# Shaping a minibinder against yeast cofilin

The target is cofilin, an actin-binding protein, from the yeast Kluyveromyces lactis. The site combines its N-terminal segment with a neighbouring helix and some nearby strand and loop residues.

Target sequence: MSRSGVAVADESLNAFNDLKLGKKYKFILYALNDSKTEIIVKETSAEQDYDKFLEQLPENDCLYAVYDFEYELGNNEGKRSKIVFFTWSPDTAPVRSKMVYASSKDALRRALNGVSSDIQGTDFSEVAYESVLEKVSRAAGSH

The starting minibinder, 63 residues long: MSLTEEFWKEVRKYFTKKEIDSIMKEAEKEYKEYIKNGKDPMSFESFEMYTFYLKFDEKIDSQ

Modelled complex:
């Protein structure tokens, strides 16, 4: 394993661009491969229901995700969307998994241009729709 | 508690203070060589965390 961190698979970057530019996916789930040397696409989805996205977050393991998070402006200006990056690291995940995902986050995150908000989740309350909405709306209205 | 704070809490469970100090000195030296590449390097903080993960992984595999 390289001391310069885990690699990001070309497919992981291609999927992100399909979400960001092509609007092909609503969300992407990323995982480390079995040898923990590369961040790969675990799943892509066009599913629009945020609760269905949450159902895909494992209770006992880590992953990263990006979500094209759509929300309404309060003055009839229509909807906006912001790309949200998730680090999912539940307390019940294996320690080795929690450590490798915490230390590998920067490798993926710095390769993804156009992410508006970063969310760290250790339980579902931290990634609930209203929690994410508050953070996305605050970021849009301030720094 | 942030994920970074949790990471270091776990490191302190598996390494002595002496081991941590030694690994940090090694990471600082290696980081200086790493950033000479100049191709979008990770921060020292991220590089340091990854160095400790590799040492942790190696330690667990040896048990």
């Amino acid at each position: 394993m390289s001391r310069s961190g885990v690699a990001v698979a070309d497919e992981s970057l291609n999927a992100f661009n399909d979400l960001k530019l092509g609007k092909k996916y609503k969300f992407i789930l990323y995982a480390l491969n079995d040898s923990k040397t590369e961040i790969i696409v675990k799943e892509t989805s066009a599913e629009q229901d945020y609760d269905k996205f949450l159902e895909q977050l494992p209770e006992n393991d880590c992953l990263y995700a990006v979500y094209d998070f759509e929300y309404e402006l309060g003055n009839n200006e229509g909807k906006r969307s912001k790309i949200v990056f998730f680090t999912w690291s539940p307390d019940t995940a294996p320690v080795r998994s929690k450590m490798v995902y915490a230390s590998s986050k920067d490798a993926l995150r710095r390769a993804l241009n156009g992410v508006s908000s970063d969310i760290q989740g250790t339980d579902f309350s931290e990634v609930a729709y209203e929690s994410v909405l508050e953070k996305v709306s605050r970021a849009a209205g301030s720094h | 508690m942030s994920l970074t704070e949790e990471f270091w809490k776990e490191v302190r469970k598996y390494f002595t203070k002496k081991e941590i100090d030694s690994i940090m000195k090694e990471a600082e030296k290696e980081y200086k060589e790493y950033i000479k590449n100049g191709k979008d390097p990770m921060s020292f903080e991220s590089f340091e965390m990854y160095t400790f993960y590799l040492k942790f992984d190696e330690k667990i595999d040896s048990q």

At the start, the binder's first and third helices lie against the target helix that carries Val95, Arg96, Met99, Ala102 and Ser103. Its second helix meets target Arg3 and Ser4, and the loop that follows reaches toward target Arg110. Every structure and binding outcome here comes from prediction, and none is measured. Each mutant is made from the best design so far and compared with it.

1. Pro41Asn replaces a binder loop proline that only grazes target Arg110. Binding to the target is modelled, and the result is a gain over the starting design. Asn41 sits lightly against target Val6, Ala7, Val8, Asp106, Ala107 and Arg110, while binder Tyr50 gains a hydrogen bond to the backbone of target Lys36. Since the asparagine's own contacts are faint, removing the rigid proline may simply let the loop settle better. The substitution is carried forward.

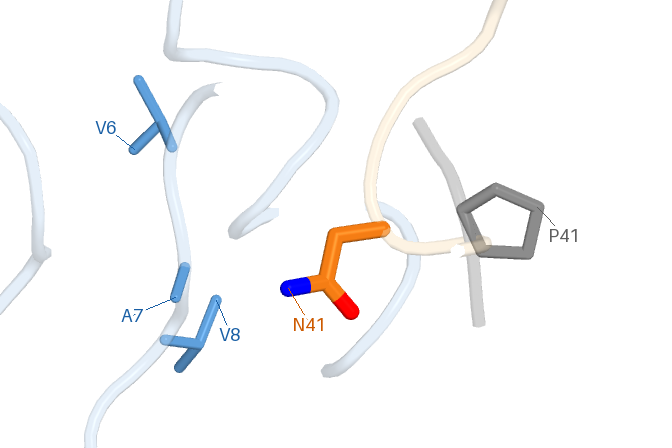
Pro41Asn with the old binder laid onto the new pose, showing the old side chain in gray, the new one in orange, and target Val6, Ala7 and Val8 in blue. Here and below, any dashes link polar atoms that lie close in one sampled model; a bond that most other predictions lack is treated as absent in the text.

2. Phe56Tyr adds a hydroxyl to a third-helix ring that rests on target Val95, Arg96 and Met99. The mutant's predicted affinity seems about the same as that of the best design so far. Tyrosine touches the same residues, which suggests that the ring does the work and the hydroxyl adds little. Phe56 stays.

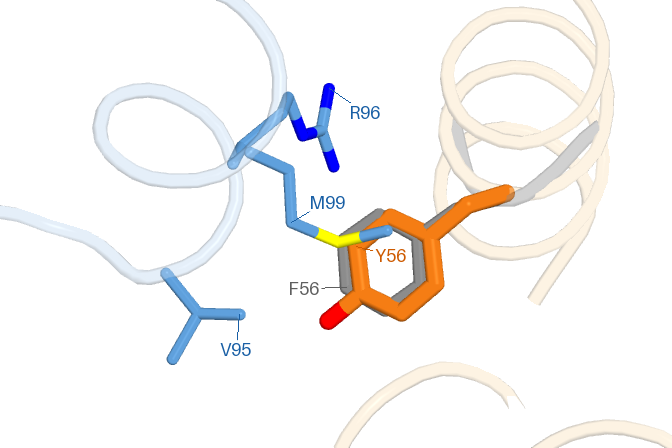
Phe56Tyr beside target Val95, Arg96 and Met99.

3. Met42His changes a loop residue lying against target Gly5 and Val6. With this substitution in the binder, binding is expected to weaken. Histidine keeps those contacts, reaches target Ala107 and hydrogen bonds to the Val6 backbone, but binder Leu3 and Tyr50 lose touch with target Thr87 and Val100, respectively. A stiff, polar ring may fit here less comfortably than flexible methionine, which is retained.

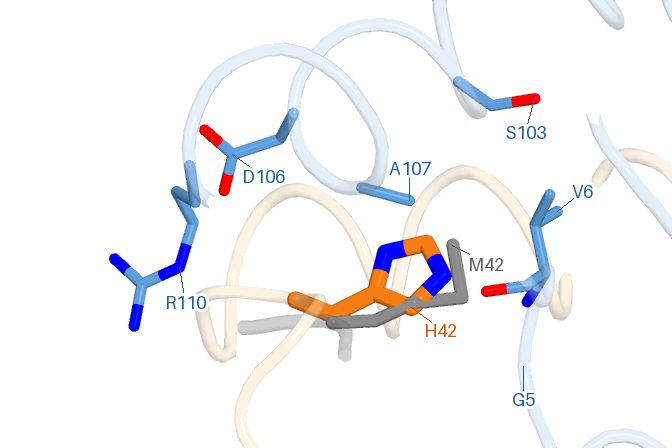
Met42His with target Gly5, Val6 and Ala107 among its neighbours.

4. Ile60Trp puts a large ring near the end of the third helix, where isoleucine touches target Arg96. Introduce it and you get no real shift in predicted binding. Tryptophan also leans on Arg96 and finds no further partner, so its extra bulk seems to go unused. Ile60 stays.

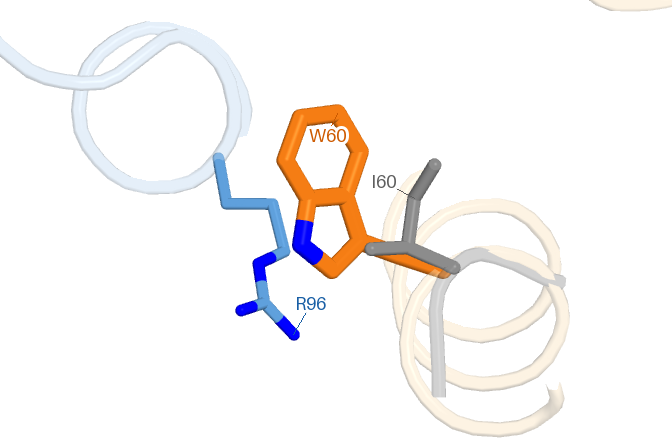
Ile60Trp next to target Arg96.

5. Met49Tyr alters a third-helix residue nestled against target Ala102 and Ser103. When binding is computed, the result is a large loss relative to the best design so far. The mutant cannot be placed reliably on the target, so there are no new contacts to read. Plausibly, the helices approach so closely over these small target residues that a rigid ring has no room. Met49 is kept.

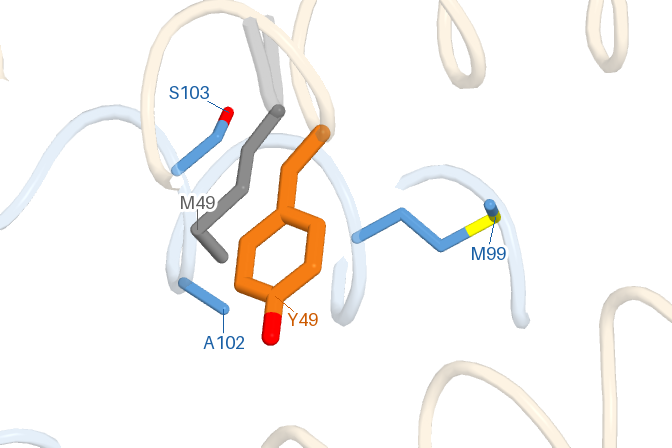
Met49Tyr with target Met99, Ala102 and Ser103.

6. Tyr34Asp swaps a second-helix ring that touches target Ser4 for a short acid. Predicted affinity appears lower than that of the best design so far. Aspartate contacts target Arg3 and hydrogen bonds to both the side chain and backbone of Ser4, while binder Glu30 loses its packing against Arg3. Polar groups must give up water to form such bonds, which may leave too little benefit to replace the ring. Tyr34 stays.

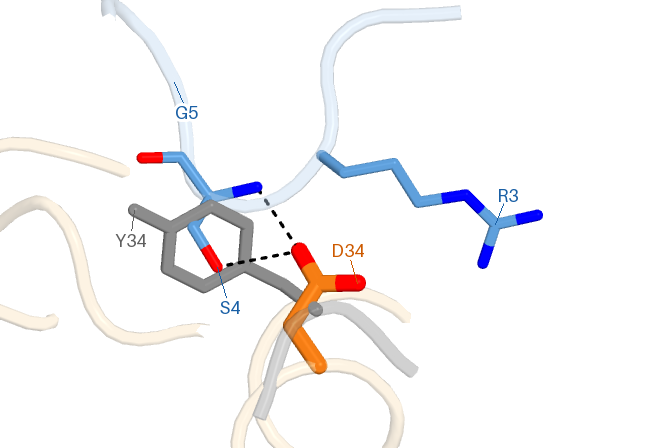
Tyr34Asp beside target Arg3, Ser4 and Gly5.

7. Glu10Ile removes a first-helix charge that sits against target Val95. If it is introduced, binding is predicted to improve slightly. Isoleucine touches both Val95 and Met99 of the target, and a nonpolar side chain probably suits that greasy patch better than a carboxylate. Ile10 joins Asn41 in the best design so far.

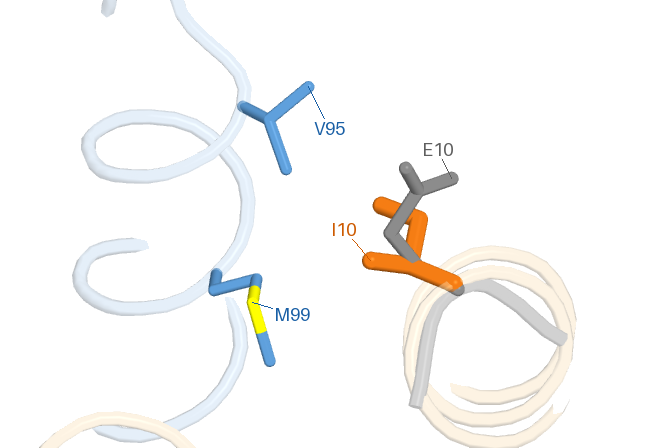
Glu10Ile with target Val95 and Met99.

8. Asn41Phe replaces the loop asparagine, which brushes target Val6, Ala7, Val8, Ala107 and Arg110. Make this change and modelled binding holds about level. The ring makes firmer contact with Ala7, Val8 and Ala107 to no clear advantage. That such different side chains fare alike supports the idea that losing proline is what matters. Asn41 remains.

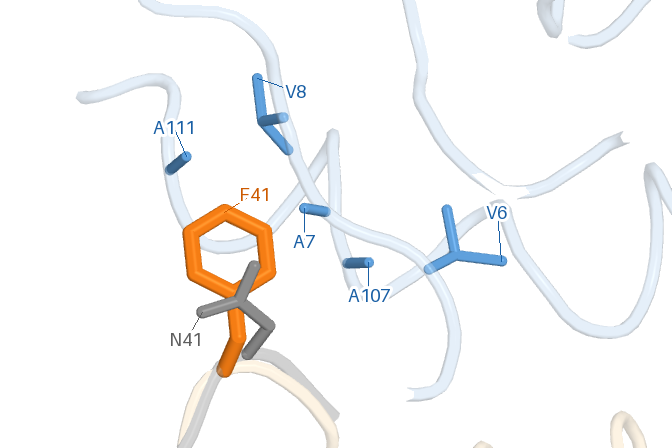
Asn41Phe among target Val6, Ala7, Val8, Ala107 and Ala111.

9. Ile10Val trims the first-helix side chain that spans target Val95 and Met99. The binding prediction comes out on a par with the best design so far. Valine keeps Met99 but no longer reaches Val95, so covering part of this nonpolar patch may be enough. Ile10 stays.

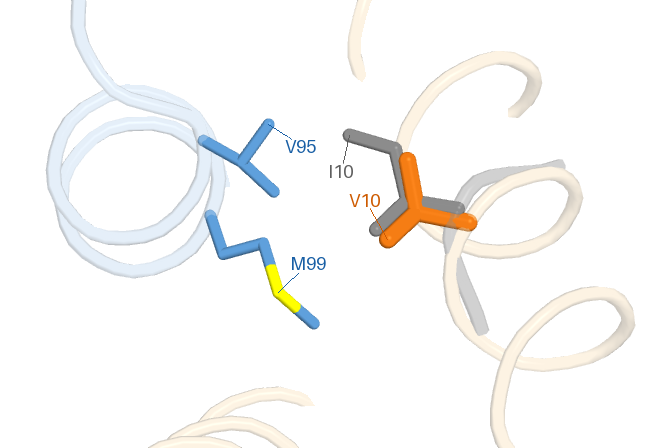
Ile10Val with target Val95 and Met99.

10. Met1Asn changes the binder's first residue, whose backbone hydrogen bonds to target Gln120. Computed affinity looks much the same. Asn1 only skims Gln120, but binder Ser2 now hydrogen bonds to it, so this end of the chain can probably trade one contact for another at little cost. The substitution is not kept.

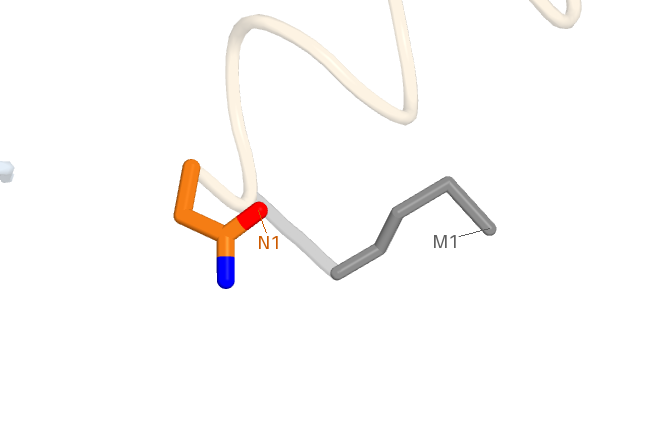
Met1Asn with the old binder laid onto the new pose and no target residue near enough to draw.

11. Met42Arg brings a positive charge to the loop position that rests on target Gly5 and Val6. With arginine here, binding is predicted to weaken greatly. It touches target Ser4, Gly5 and Ala107 and hydrogen bonds to the Ser4 backbone, but gives up Val6. Binder Tyr50 also loses target Val100, and binder Tyr53 loses target Lys36 and Arg96. As with histidine, a polar replacement seems to unsettle packing beyond its own position. Met42 stays.

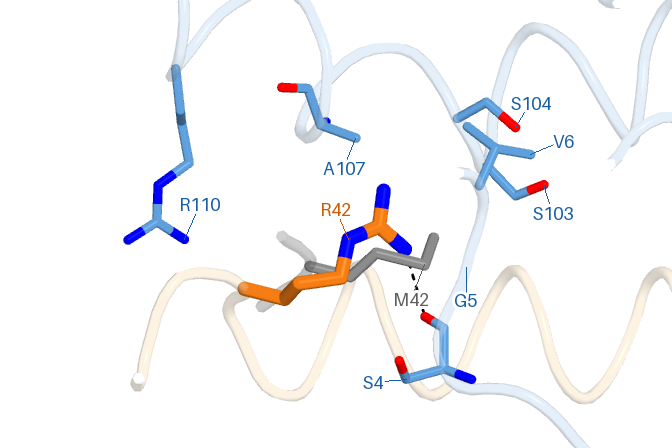
Met42Arg with nearby target residues including Ser4, Gly5, Val6 and Ala107.

12. Glu6Gln neutralizes a first-helix residue that forms a salt bridge with target Lys98 but also lies near the negative charge of target Asp91. Introduce it and you get a decline in predicted binding. Glutamine hydrogen bonds to target Ser89 and Asp91 and still touches Lys98, though without the charge pairing. The salt bridge may be worth more than the nearby repulsion costs. Glu6 is retained.

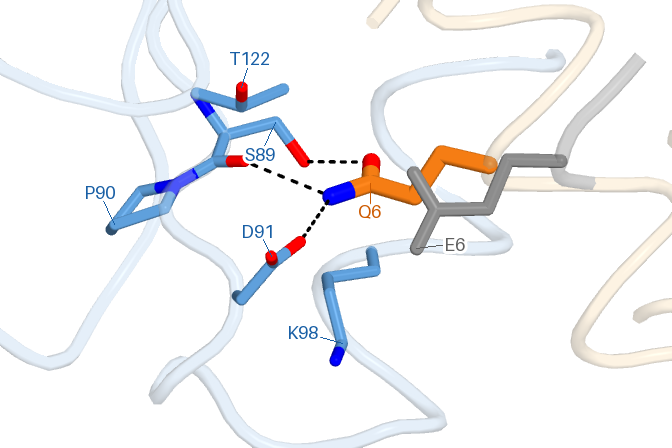
Glu6Gln with target Ser89, Asp91 and Lys98 among its neighbours.

13. Tyr34Asp comes up again, now in the design carrying Ile10, where the tyrosine still lies against target Ser4. The computed result is a loss in binding relative to the best design so far. Aspartate touches target Arg3 and Ser4 and hydrogen bonds to the Ser4 backbone, while binder Met42 slips off target Val6. The same outcome in both backgrounds strengthens the case that the ring suits this spot better, and Tyr34 stays.

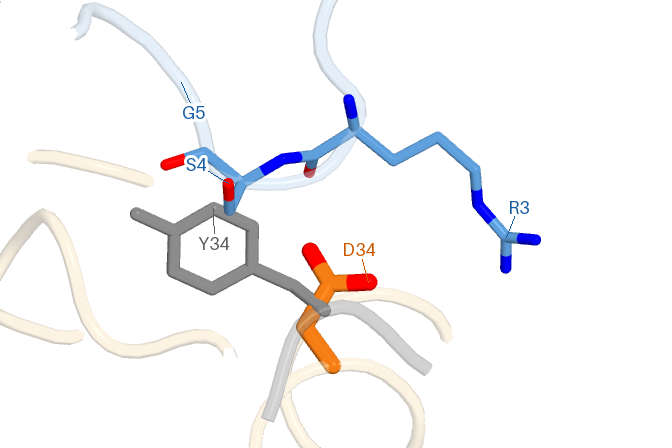
Tyr34Asp near target Arg3, Ser4 and Gly5.

14. Leu3Glu and Ile10Tyr arrive together in the first helix, where Leu3 touches target Thr87 and Gln120, and Ile10 covers target Val95 and Met99. The double mutant's predicted affinity is seemingly unchanged. Glu3 keeps the leucine's neighbours and adds a salt bridge to target Lys105, though its backbone hydrogen bond to Gln120 goes. Tyr10 still covers the patch and hydrogen bonds to target Lys98. Both substitutions could be neutral, or their effects could cancel. Neither is carried forward.

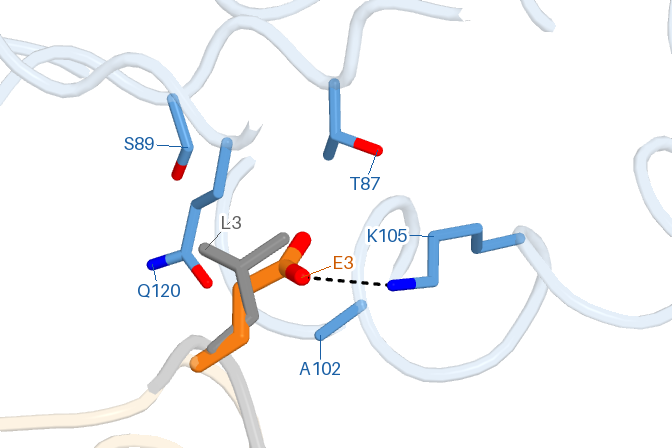
Leu3Glu with target Thr87, Ser89, Ala102, Lys105 and Gln120.

15. Ser43Asn and Asp57Val change a loop serine that grazes target Arg110 and a third-helix aspartate that forms a salt bridge with target Arg96. If both are introduced, binding is expected to improve. Asn43 hydrogen bonds to target Asp106 and binder Asn41 settles against target Ala7, while Val57 hardly reaches Arg96. A better anchored loop is one possible reason, but neither substitution is tested alone, so the credit belongs to the pair. Both are carried forward.

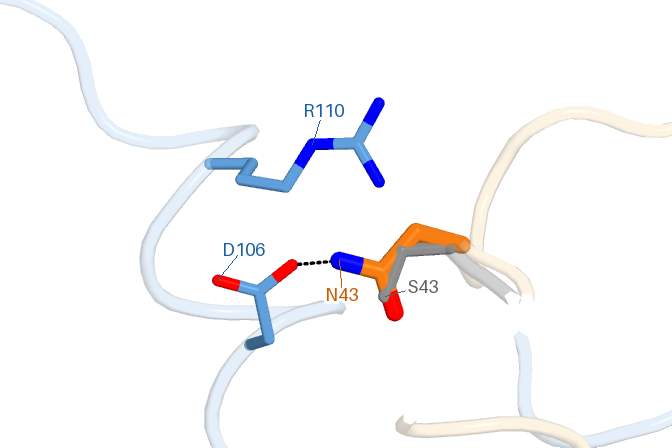
Ser43Asn beside target Asp106 and Arg110.

16. Val57Gln puts a longer, polar side chain where valine makes only faint contact with target Arg96. Make the swap and predicted binding scarcely moves. Glutamine lies along Arg96 and hydrogen bonds to it, while binder Glu26 loses its salt bridge to target Arg3. Direct contact between position 57 and Arg96 may count for little. Val57 stays.

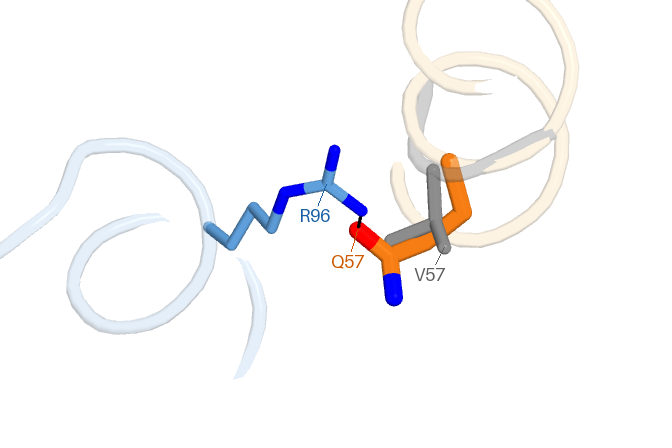
Val57Gln next to target Arg96.

17. Leu3Asp places a short acid at the first-helix position that touches target Thr87 and Gln120. Modelled binding is at parity with the best design so far. Aspartate keeps Gln120, loses Thr87, touches target Ala102 and forms a salt bridge with target Lys105. This looks like an even exchange of nonpolar contact for charge pairing, and Leu3 remains.

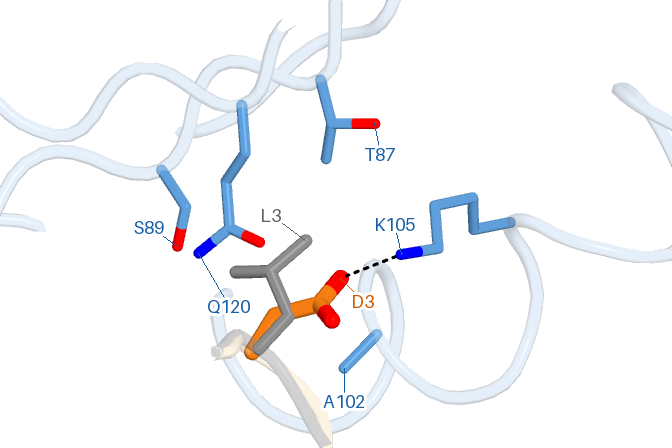
Leu3Asp with target Thr87, Ser89, Ala102, Lys105 and Gln120.

18. Ile60Gln replaces a third-helix residue that by now only brushes target Arg96. Predicted affinity appears about the same. Glutamine hydrogen bonds to Arg96, but near the end of the helix that bond probably competes with water. Ile60 stays.

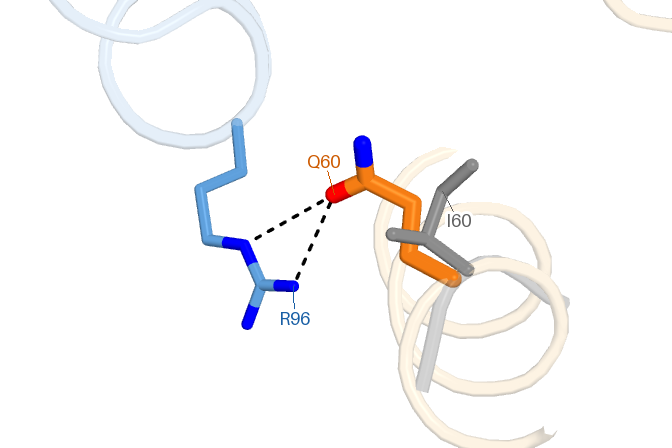
Ile60Gln next to target Arg96.

The best design overall is mutant 15, which carries Glu10Ile, Pro41Asn, Ser43Asn and Asp57Val. It is predicted to bind far better than the starting design, and its interface is modelled with confidence.

Final sequence: MSLTEEFWKIVRKYFTKKEIDSIMKEAEKEYKEYIKNGKDNMNFESFEMYTFYLKFVEKIDSQ

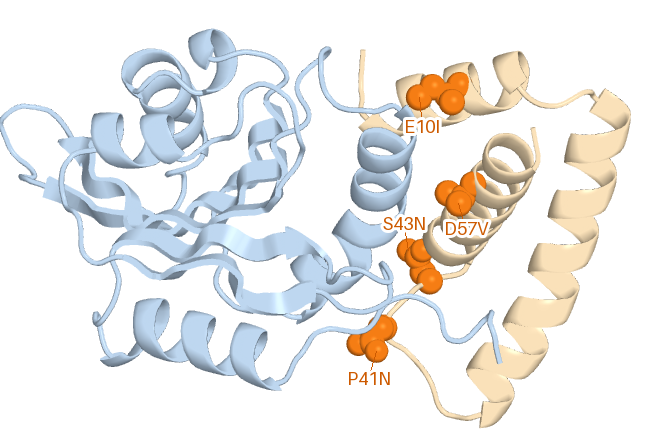
The whole final complex, with the target in pale blue, the binder in pale orange and the side chains that differ from the start as orange spheres.

So what does this cofilin want from a binder? The predictions favor a nonpolar face against the target helix from Val95 to Ser103, supplied by binder Phe7, Ile10, Met49, Tyr50, Tyr53 and Phe56. The roles of Phe7, Tyr50 and Tyr53 are read from contacts alone. Position 10 slightly prefers isoleucine to glutamate and also accepts valine, and position 56 takes phenylalanine or tyrosine. At position 49, the predictions favor slender methionine and strongly disfavor the tyrosine ring.

Along the target's N-terminal segment, they favor keeping binder Tyr34 and Met42. Aspartate at 34 and histidine or, above all, arginine at 42 are the changes to avoid, since each lowers predicted binding despite new hydrogen bonds. The binder loop fares better without proline at 41, and an asparagine at 43 that reaches target Asp106 is favored when it comes with replacement of binder Asp57.

Among the charges, the predictions favor keeping binder Glu6 paired with target Lys98. Binder Glu26 and Asp61 also form salt bridges, with target Arg3 and Arg96 respectively, though their worth is untested. Binder positions 1, 3 and 60 tolerate the substitutions tried, and a new hydrogen bond or salt bridge there brings no predicted gain.